The target is general transcription and DNA repair factor IIH subunit TFB5, from Pleistophoridae.

Target sequence: MVRATKGTYIKTEMSIKEIIMFINETDNVVIEEIKDNAVFIQPNKIDMLKLKIENCLNSTYKHIEQQ

Starting antibody Fv, with heavy (HC) and light (LC) chains each numbered sequentially: VH: QVQLQESGPGLVKPSETLSLTCTVSGGSISSGYYFWGWIRQPPGKGLEWIGSIFRTGSAVYNPSLKSRVTISVDTSKNQFSLKMNSMTAADTAVYYCAREMVVLDFEEGERSSKAFDYWGQGTLVTVSS VL: QSALTQPPSVSGAPGQRVAISCTGSSAIPLSDTFVHWYQQLPRTAPKLLIYGNSRRPSGVPDRFSGSQSGTSASLVITGLQPEDEADYFCQSFDRSLEADVFGTGTKVTVL

A model of the two together, with the target as the first chain:
């Protein structure tokens, strides 16, 4: 059942949602846009999305996992 | 290292239009996923977000100011600008440009936000006849 | 004008602990966004001090810490130093206005 594919919900701002949708045009990260400025993201794309967007966030767990 | 510098007139007459430019160096507006924002601070008072712009020209504004504010970006000059019409004495403030980074967290409540990680030094704009 | 509420001032002696609250409202509940903190030294631009409720940018001492619970956020400074004397602002996002909102500001005085 493809409908059961896991995803990660994130509550955004309109401006951040536009950035995510901009990235989605080339990297296919979004499963579904949700009203109220939320987005459902493919689980295997979360780390790539964070790396692209959060350049100054060298979070210890996220940074280590991305190596 | 990214640096931001405001430029423009320090004195504006009532009812005229303020025009400020922020020049970005040590980094490129056309790269990455930052917003580029304007914030103001009346002397001795708090901070007020005016608006922010993405490299595509897509801008978002403080609703209380939106009717008289326009923000634009020129990626070829690595600059972004503020125009604010119909200035009054209440608009006297230090005006800052700043870079706004996106903060994502998929582990603690699946939230996102933006924070201003680099600021210009600010420029005082006085509205006086 | 929508704002996050902070105490106007707090004070402490060198080495002491001070805490600054940032209180949201029903319009800005804080539980579905992040709180960021800025330090503004006299006659200077604000500087990012804490982001994402509790994270420190590189170069910010670990005596600065942030937290968020319910409708309130807190910035704590331990081991208070004379150079910590500054204005501190929280910042978050008002979803109904789609607007960045700053707190009212807190002056920290080192005695």
């Amino acid at each position: 059942m493809v409908r059961a594919t896991k995803g990660t919900y994130i509550k955004t701002e309109m401006s951040i949602k536009e950035i995510i949708m901009f990235i989605n045009e080339t990297d296919n990260v979004v499963i579904e846009e949700i009203k109220d400025n939320a987005v459902f993201i493919q689980p295997n794309k979360i780390d790539m999305l964070k790396l692209k967007i959060e350049n100054c966030l060298n979070s210890t767990y996220k940074h280590i996992e991305q190596q | 290292q990214v640096q931001l510098q405001e430029s423009g007139p320090g004195l504006v007459k009532p009812s005229e239009t303020l025009s400020l430019t922020c020049t970005v160096s040590g980094g490129s507006i056309s790269s990455g996923y930052y917003f580029w924002g304007w914030i103001r601070q009346p002397p001795g008072k708090g901070l007020e977000w005016i608006g922010s712009i993405f490299r595509t020209g897509s801008a978002v504004y403080n609703p209380s100011l939106k009717s008289r504010v326009t923000i634009s970006v020129d990626t070829s000059k690595n600059q972004f600008s503020l125009k604010m019409n119909s200035m009054t004495a209440a608009d006297t403030a230090v005006y800052y440009c700043a870079r706004e980074m996106v903060v994502l967290d998929f582990e603690e409540g699946e939230r996102s936000s933006k924070a201003f990680d680099y600021w210009g030094q600010g420029t005082l704009v006085t509205v006086s006849s | 004008q929508s704002a996050l509420t902070q105490p106007p001032s707090v004070s402490g002696a060198p080495g002491q602990r001070v805490a600054i609250s940032c209180t949201g409202s029903s319009a800005i509940p804080l539980s579905d966004t992040f709180v960021h903190w800025y330090q503004q030294l006299p006659r200077t631009a604000p500087k990012l001090l804490i982001y994402g409720n509790s994270r420190r940018p590189s170069g910010v001492p670990d005596r600065f810490s942030g937290s968020q619970s319910g409708t309130s956020a807190s910035l704590v400074i331990t081991g208070l130093q004379p150079e910590d004397e500054a204005d501190y602002f929280c910042q978050s996002f008002d979803r109904s206005l789609e607007a960045d909102v700053f707190g009212t500001g807190t002056k920290v005085t080192v005695l």

Every structure and binding outcome here is a computed prediction, not a measurement.

## Candidate 1: HC 114

Does HC K114N, in CDR-H3, weaken or strengthen binding to the target?

Result: Weakens it greatly, in the prediction. The lysine forms a salt bridge with target E13, hydrogen-bonds to S15 and rests against I16. Asparagine leaves the complex without a reliable pose, probably because it lacks both the charge and the reach.

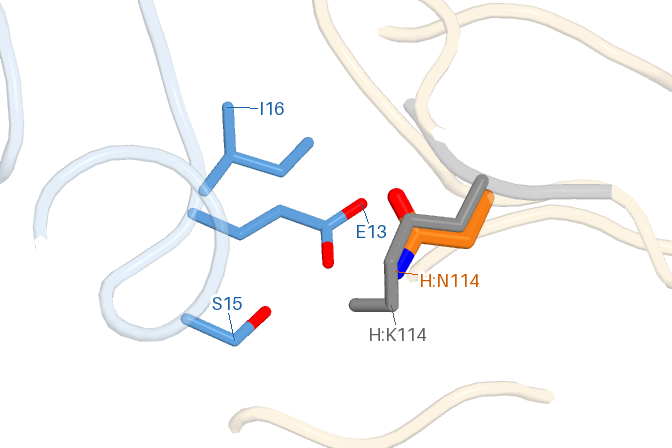
HC K114N laid onto the earlier pose, with the old side chain gray, the new one orange and target E13, S15 and I16 blue. These views use one predicted model apiece and draw its polar contacts as dashes; the discussion ignores those that don't recur across predictions.

## Candidate 2: HC 33

Does HC Y33F, in CDR-H1, help or hurt?

Result: Neither, as modelled. The tyrosine lies against target helix residues I19, F22, I23, K52 and I53. Phenylalanine docks differently, touching I19, F22 and C56. The hydroxyl appears dispensable, but the incumbent, the best design so far, stays.

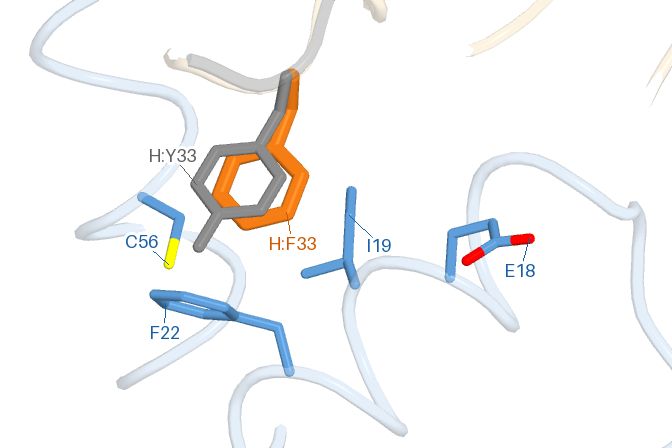
HC Y33F with target I19, F22 and C56, the old binder laid onto the new pose.

## Candidate 3: HC 33

Does HC Y33Q weaken binding?

Result: Yes, it is predicted to. The pose changes, and glutamine reaches target I19, F22 and C56 while losing I23, K52 and I53. Phenylalanine has the same partners at no cost, which suggests that this greasy patch prefers a ring to a polar amide.

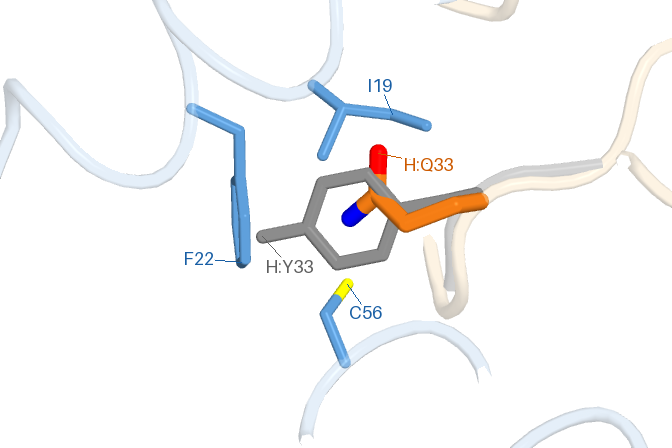
HC Y33Q with target I19, F22 and C56, the old binder laid onto the new pose.

## Candidate 4: LC 97

Does LC L97I, in CDR-L3, weaken or strengthen binding?

Result: Strengthens it, by prediction, and this becomes the incumbent. Neither side chain touches the target consistently, so the contacts do not explain the gain.

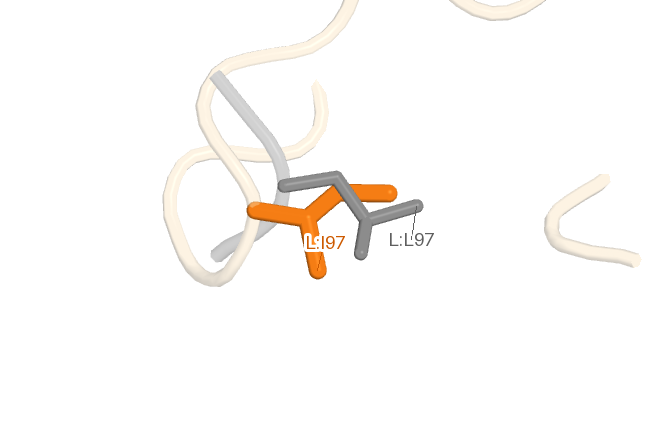
LC L97I, with no target residue near enough to draw.

## Candidate 5: HC 110

Does HC E110S, in CDR-H3, help or hurt?

Result: Neither, in the model, so glutamate stays. It lies along target strand residues T8, Y9 and I10, and serine trades that packing for a hydrogen bond to the Y9 backbone. Both pair backbone to backbone with target K11, which may matter more than the side chain.

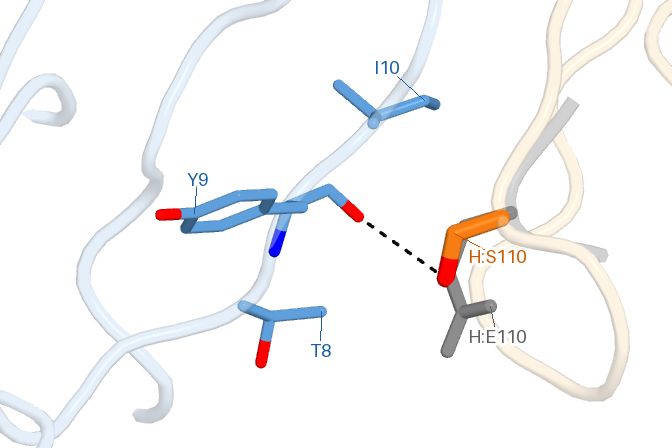
HC E110S with target T8, Y9 and I10.

## Candidate 6: HC 104

Does HC L104I, in CDR-H3, weaken binding?

Result: No, predicted binding looks unaffected, and the incumbent stands. Leucine touches target I53, and isoleucine adds I10 in a shifted pose. HC E107 gains a salt bridge to target K50, while HC S58 loses its hydrogen bond to target E18. Either branched hydrophobe seems to suit this spot.

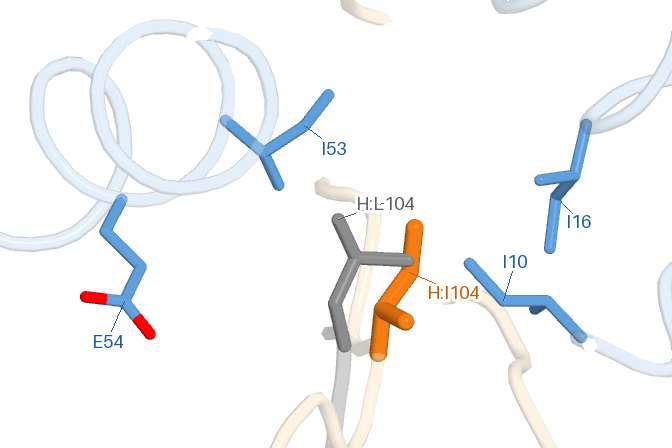
HC L104I with target I10, I16, I53 and E54.

## Candidate 7: HC 35 and 111

Does HC F35L/R111M weaken or strengthen binding?

Result: Strengthens it, as computed, and both replacements join the incumbent. In CDR-H1, leucine keeps the phenylalanine's contacts with target S15 and I19. In CDR-H3, methionine only grazes target I10 and K11, like the arginine before it. Elsewhere, HC F106 reaches target I41, and HC K114 packs against target E13 but loses its bond to S15. A smaller residue at 35 might fit better, or removing a positive charge near target K11 might help, but neither replacement is tested alone.

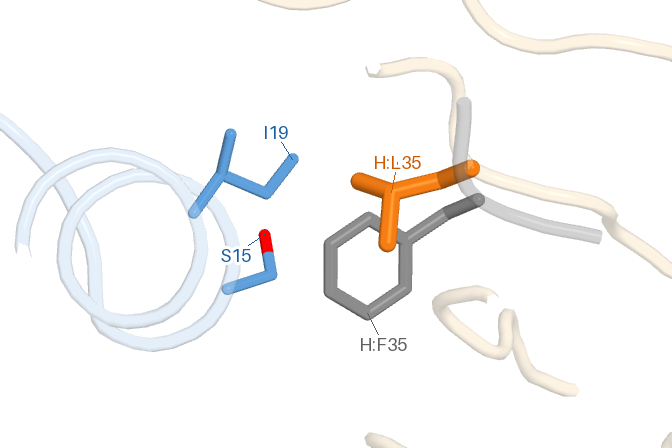
HC F35L with target S15 and I19.

## Candidate 8: HC 60

Does HC V60I, in CDR-H2, help or hurt?

Result: Neither, by prediction, and valine is kept. Both side chains rest against target S15, so the extra carbon finds no new partner.

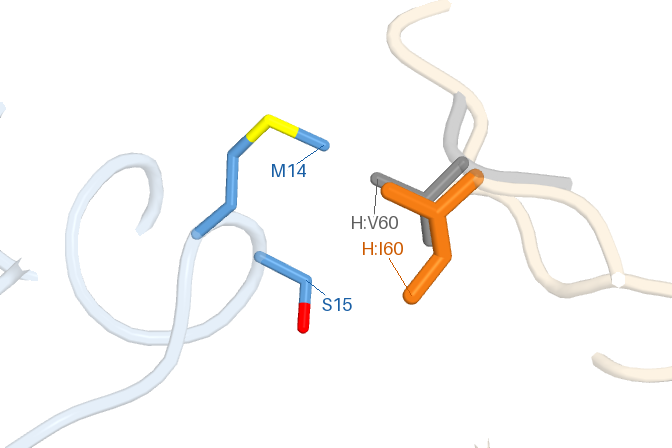
HC V60I with target M14 and S15.

## Candidate 9: LC 57 and 95

Does LC P57E/R95W weaken binding?

Result: Yes, in the model it does, and the pair is dropped. Position 57, in CDR-L2, has no lasting target contact with either residue. In CDR-L3, R95 lies against target K11 despite their like charges, and hydrogen-bonds to the T12 backbone. Tryptophan removes the repulsion and spreads over target K11, T12, E13 and N37, but loses that bond. The lost bond could be the cost, as could the loss of a loop-stiffening proline.

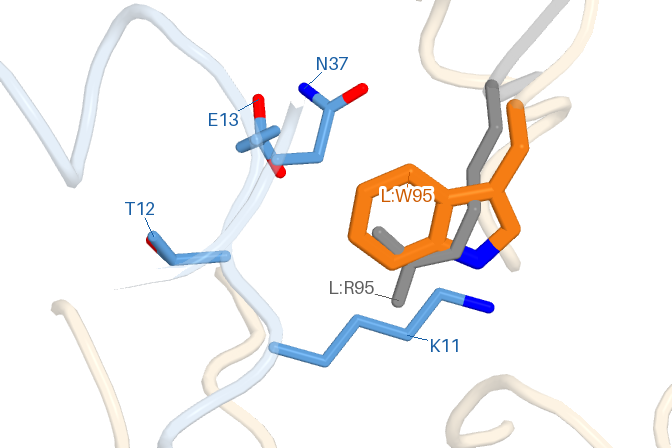
LC R95W with target K11, T12, E13 and N37.

## Candidate 10: HC 54 and 111

Does HC F54L/M111L weaken or strengthen binding?

Result: Weakens it sharply, as predicted. F54, in CDR-H2, covers target I19 and F22, whereas leucine meets E18 and I19. HC T56 also loses target F22, and HC L35 loses I19. Position 111 still only brushes target I10 and K11, so the missing ring is the likelier cause, though the pair cannot settle it.

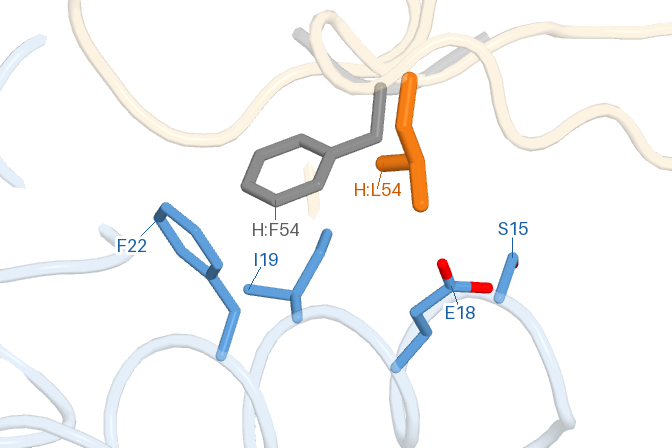
HC F54L with target S15, E18, I19 and F22.

## Candidate 11: HC 113

Does HC S113T, in CDR-H3, help or hurt?

Result: Helps, in the prediction, making this the incumbent. Serine and threonine both merely skim target E13 and I16, leaving the gain unexplained by contacts. Threonine's branching may steady the loop in an extended shape.

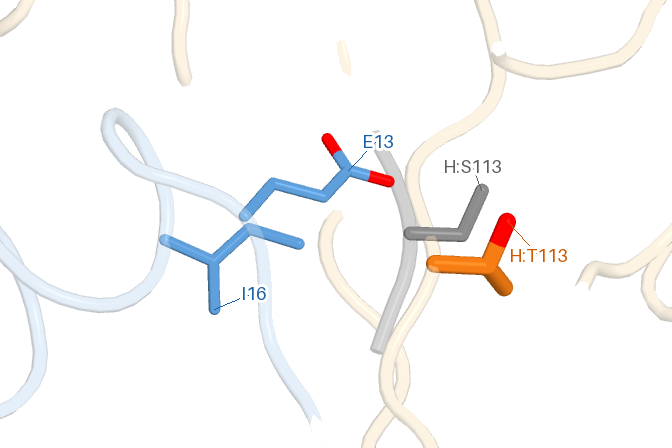
HC S113T with target E13 and I16.

## Candidate 12: HC 54

Does HC F54I weaken binding?

Result: Yes, modelled binding falls steeply. Isoleucine keeps target I19 but loses F22, as leucine does in candidate 10. With only one replacement this time, the inference is firmer: hydrophobicity alone is not enough, and a broad ring seems needed to span both residues.

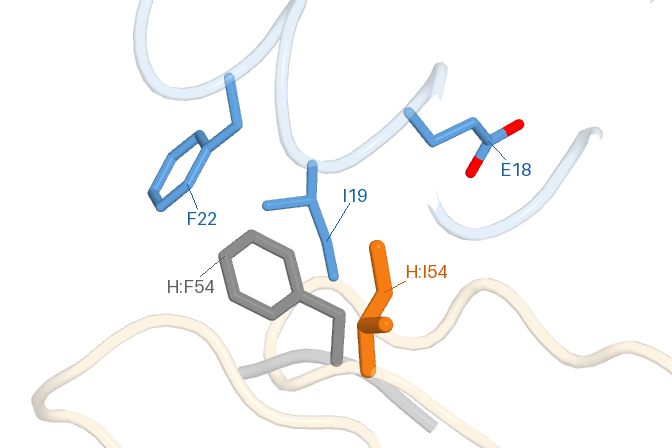
HC F54I with target E18, I19 and F22.

## Candidate 13: HC 101

Does HC M101A, in CDR-H3, weaken or strengthen binding?

Result: Neither; predicted binding is steady, and methionine remains. Alanine still touches target L57, so the longer side chain apparently adds little.

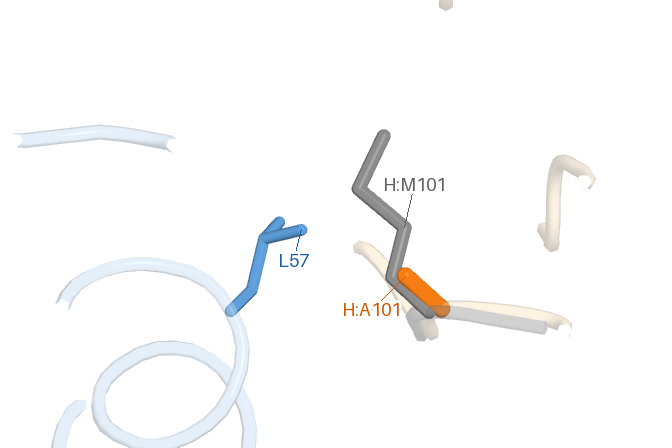
HC M101A with target L57.

## Candidate 14: HC 112

Does HC S112F, in CDR-H3, help or hurt?

Result: Hurts badly, as computed. Serine sits against target T12 and I16 and bonds to the K11 backbone through both its own backbone and its hydroxyl. Phenylalanine keeps the backbone pairing and reaches target I10, I16, I20 and I53, but has no hydroxyl. The pose shifts, and HC L104 loses target I10, L49 and I53. The ring seems to displace a neighbor from a surface that is already well covered.

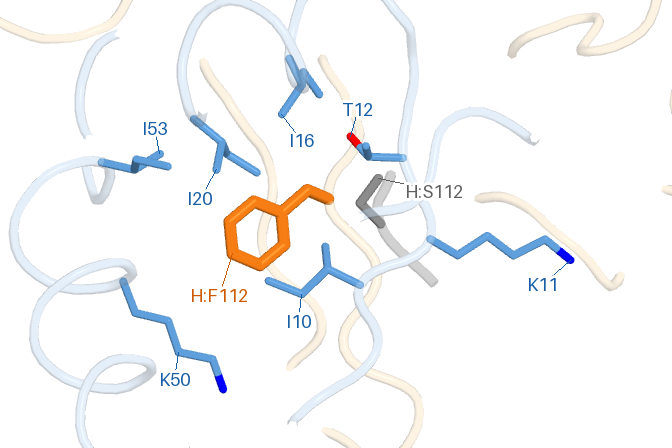
HC S112F with target I10, K11, T12, I16, I20 and I53.

## Candidate 15: HC 112 and LC 93

Does HC S112R/LC F93L weaken binding?

Result: Yes, the predicted loss is large. Arginine retains only target T12, giving up I16 and the bonds to K11. In a shifted pose, HC L104 loses target I10, L49 and its backbone bond to E54. The CDR-L3 leucine touches target E13 just as the phenylalanine does, so suspicion falls on position 112, although the two are not separated.

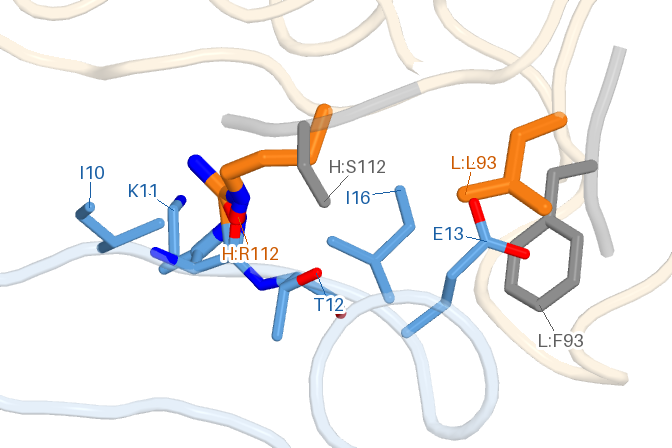
HC S112R/LC F93L with target I10, K11, T12, E13 and I16.

## Candidate 16: HC 33

Does HC Y33E weaken or strengthen binding?

Result: Weakens it severely, in the model. Tyrosine covers target I19, F22, I23, K52 and I53, while glutamate yields no dependable pose. Even with target K52 nearby, burying a charge on this mostly nonpolar patch is probably costly, which fits the phenylalanine and glutamine results.

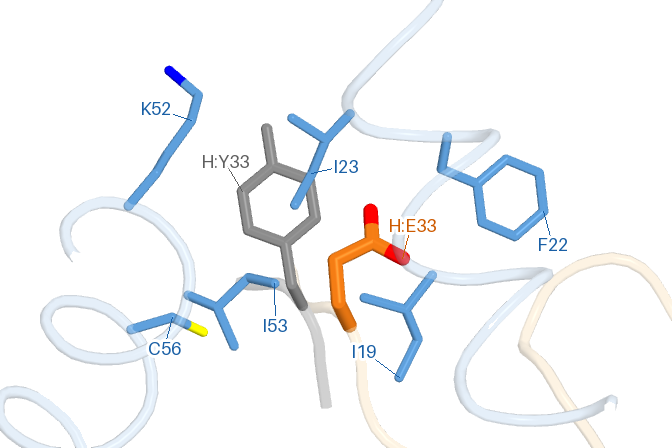
HC Y33E with target I19, F22, I23, K52, I53 and C56.

## Candidate 17: HC 101 and 112

Does HC M101F/S112W help or hurt?

Result: Hurts, by prediction. Position 101 touches target L57 either way. Tryptophan keeps the backbone pairing with target K11 and reaches I10, I16, I20, L49, K50 and I53, but the serine's hydroxyl bond is gone. HC L104 loses target I10 and its bond to E54, and HC F106 loses target T8. Crowding at 112 again looks plausible, though the share of M101F is unknown.

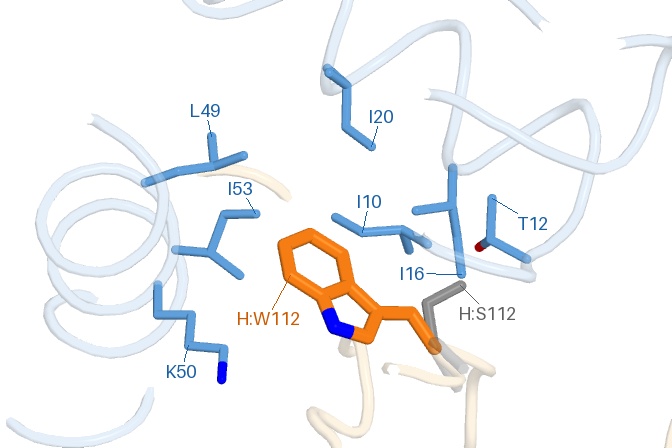
HC S112W with target I10, T12, I16, I20, L49, K50 and I53.

## Candidate 18: HC 106

Does HC F106G, in CDR-H3, weaken binding?

Result: Yes, it is expected to. The ring nestles among target T8, I10, I41, I46 and K50, where strands meet a helix. Glycine offers only a backbone hydrogen bond to K50, and the pose shifts. Lost hydrophobic packing and a floppier loop are likely reasons.

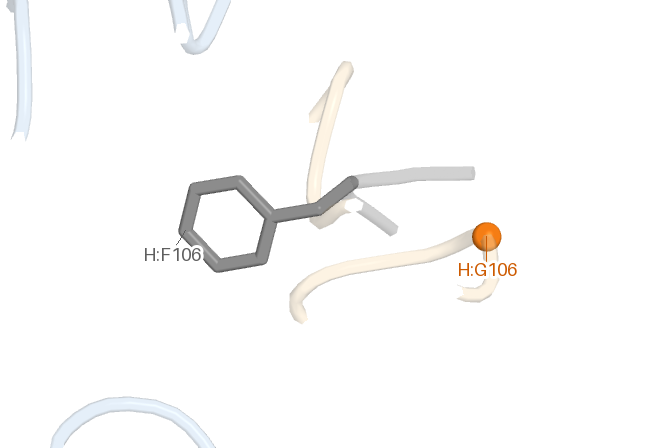
HC F106G, the old binder laid onto the new pose, with no target residue near enough to draw.

## The final design

The best design is candidate 11, which carries HC F35L/R111M/S113T and LC L97I. It is predicted to bind far better than the start, with moderate confidence in the modelled interface.

Final sequence: VH: QVQLQESGPGLVKPSETLSLTCTVSGGSISSGYYLWGWIRQPPGKGLEWIGSIFRTGSAVYNPSLKSRVTISVDTSKNQFSLKMNSMTAADTAVYYCAREMVVLDFEEGEMSTKAFDYWGQGTLVTVSS VL: QSALTQPPSVSGAPGQRVAISCTGSSAIPLSDTFVHWYQQLPRTAPKLLIYGNSRRPSGVPDRFSGSQSGTSASLVITGLQPEDEADYFCQSFDRSIEADVFGTGTKVTVL

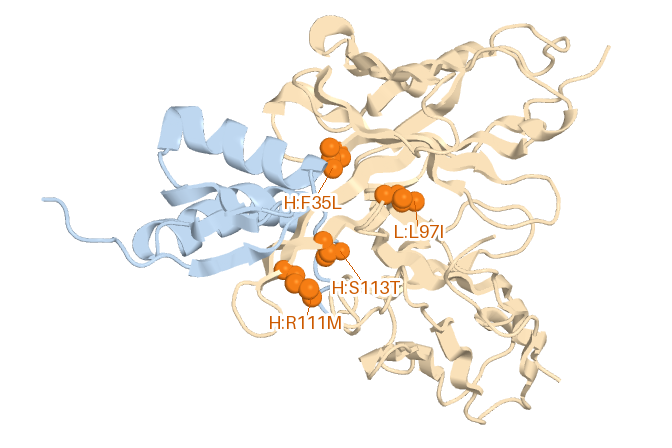
The final complex, target pale blue and binder pale orange, with side chains that differ from the start as orange spheres.

So what does this target want from a binder? The predictions favor aromatic rings at HC 33 and 54 over the helical patch around target I19 and F22, and a large hydrophobe such as HC F106 between target I10, I41 and I46. Leucine or isoleucine serves at HC 104, against target I53. They also favor a small hydrogen-bonding serine at HC 112, whose backbone joins that of HC 110 in pairing with target K11, and a long, positive side chain at HC 114 for target E13.

The predicted gains come from modest replacements around these anchors, while HC 60, 101 and 110 tolerate the single replacements tried. The predictions argue against glutamine or glutamate at HC 33, aliphatic residues at HC 54, removing the side chain at HC 106 or the lysine at HC 114, and bulk at HC 112, even when that bulk touches more of the target.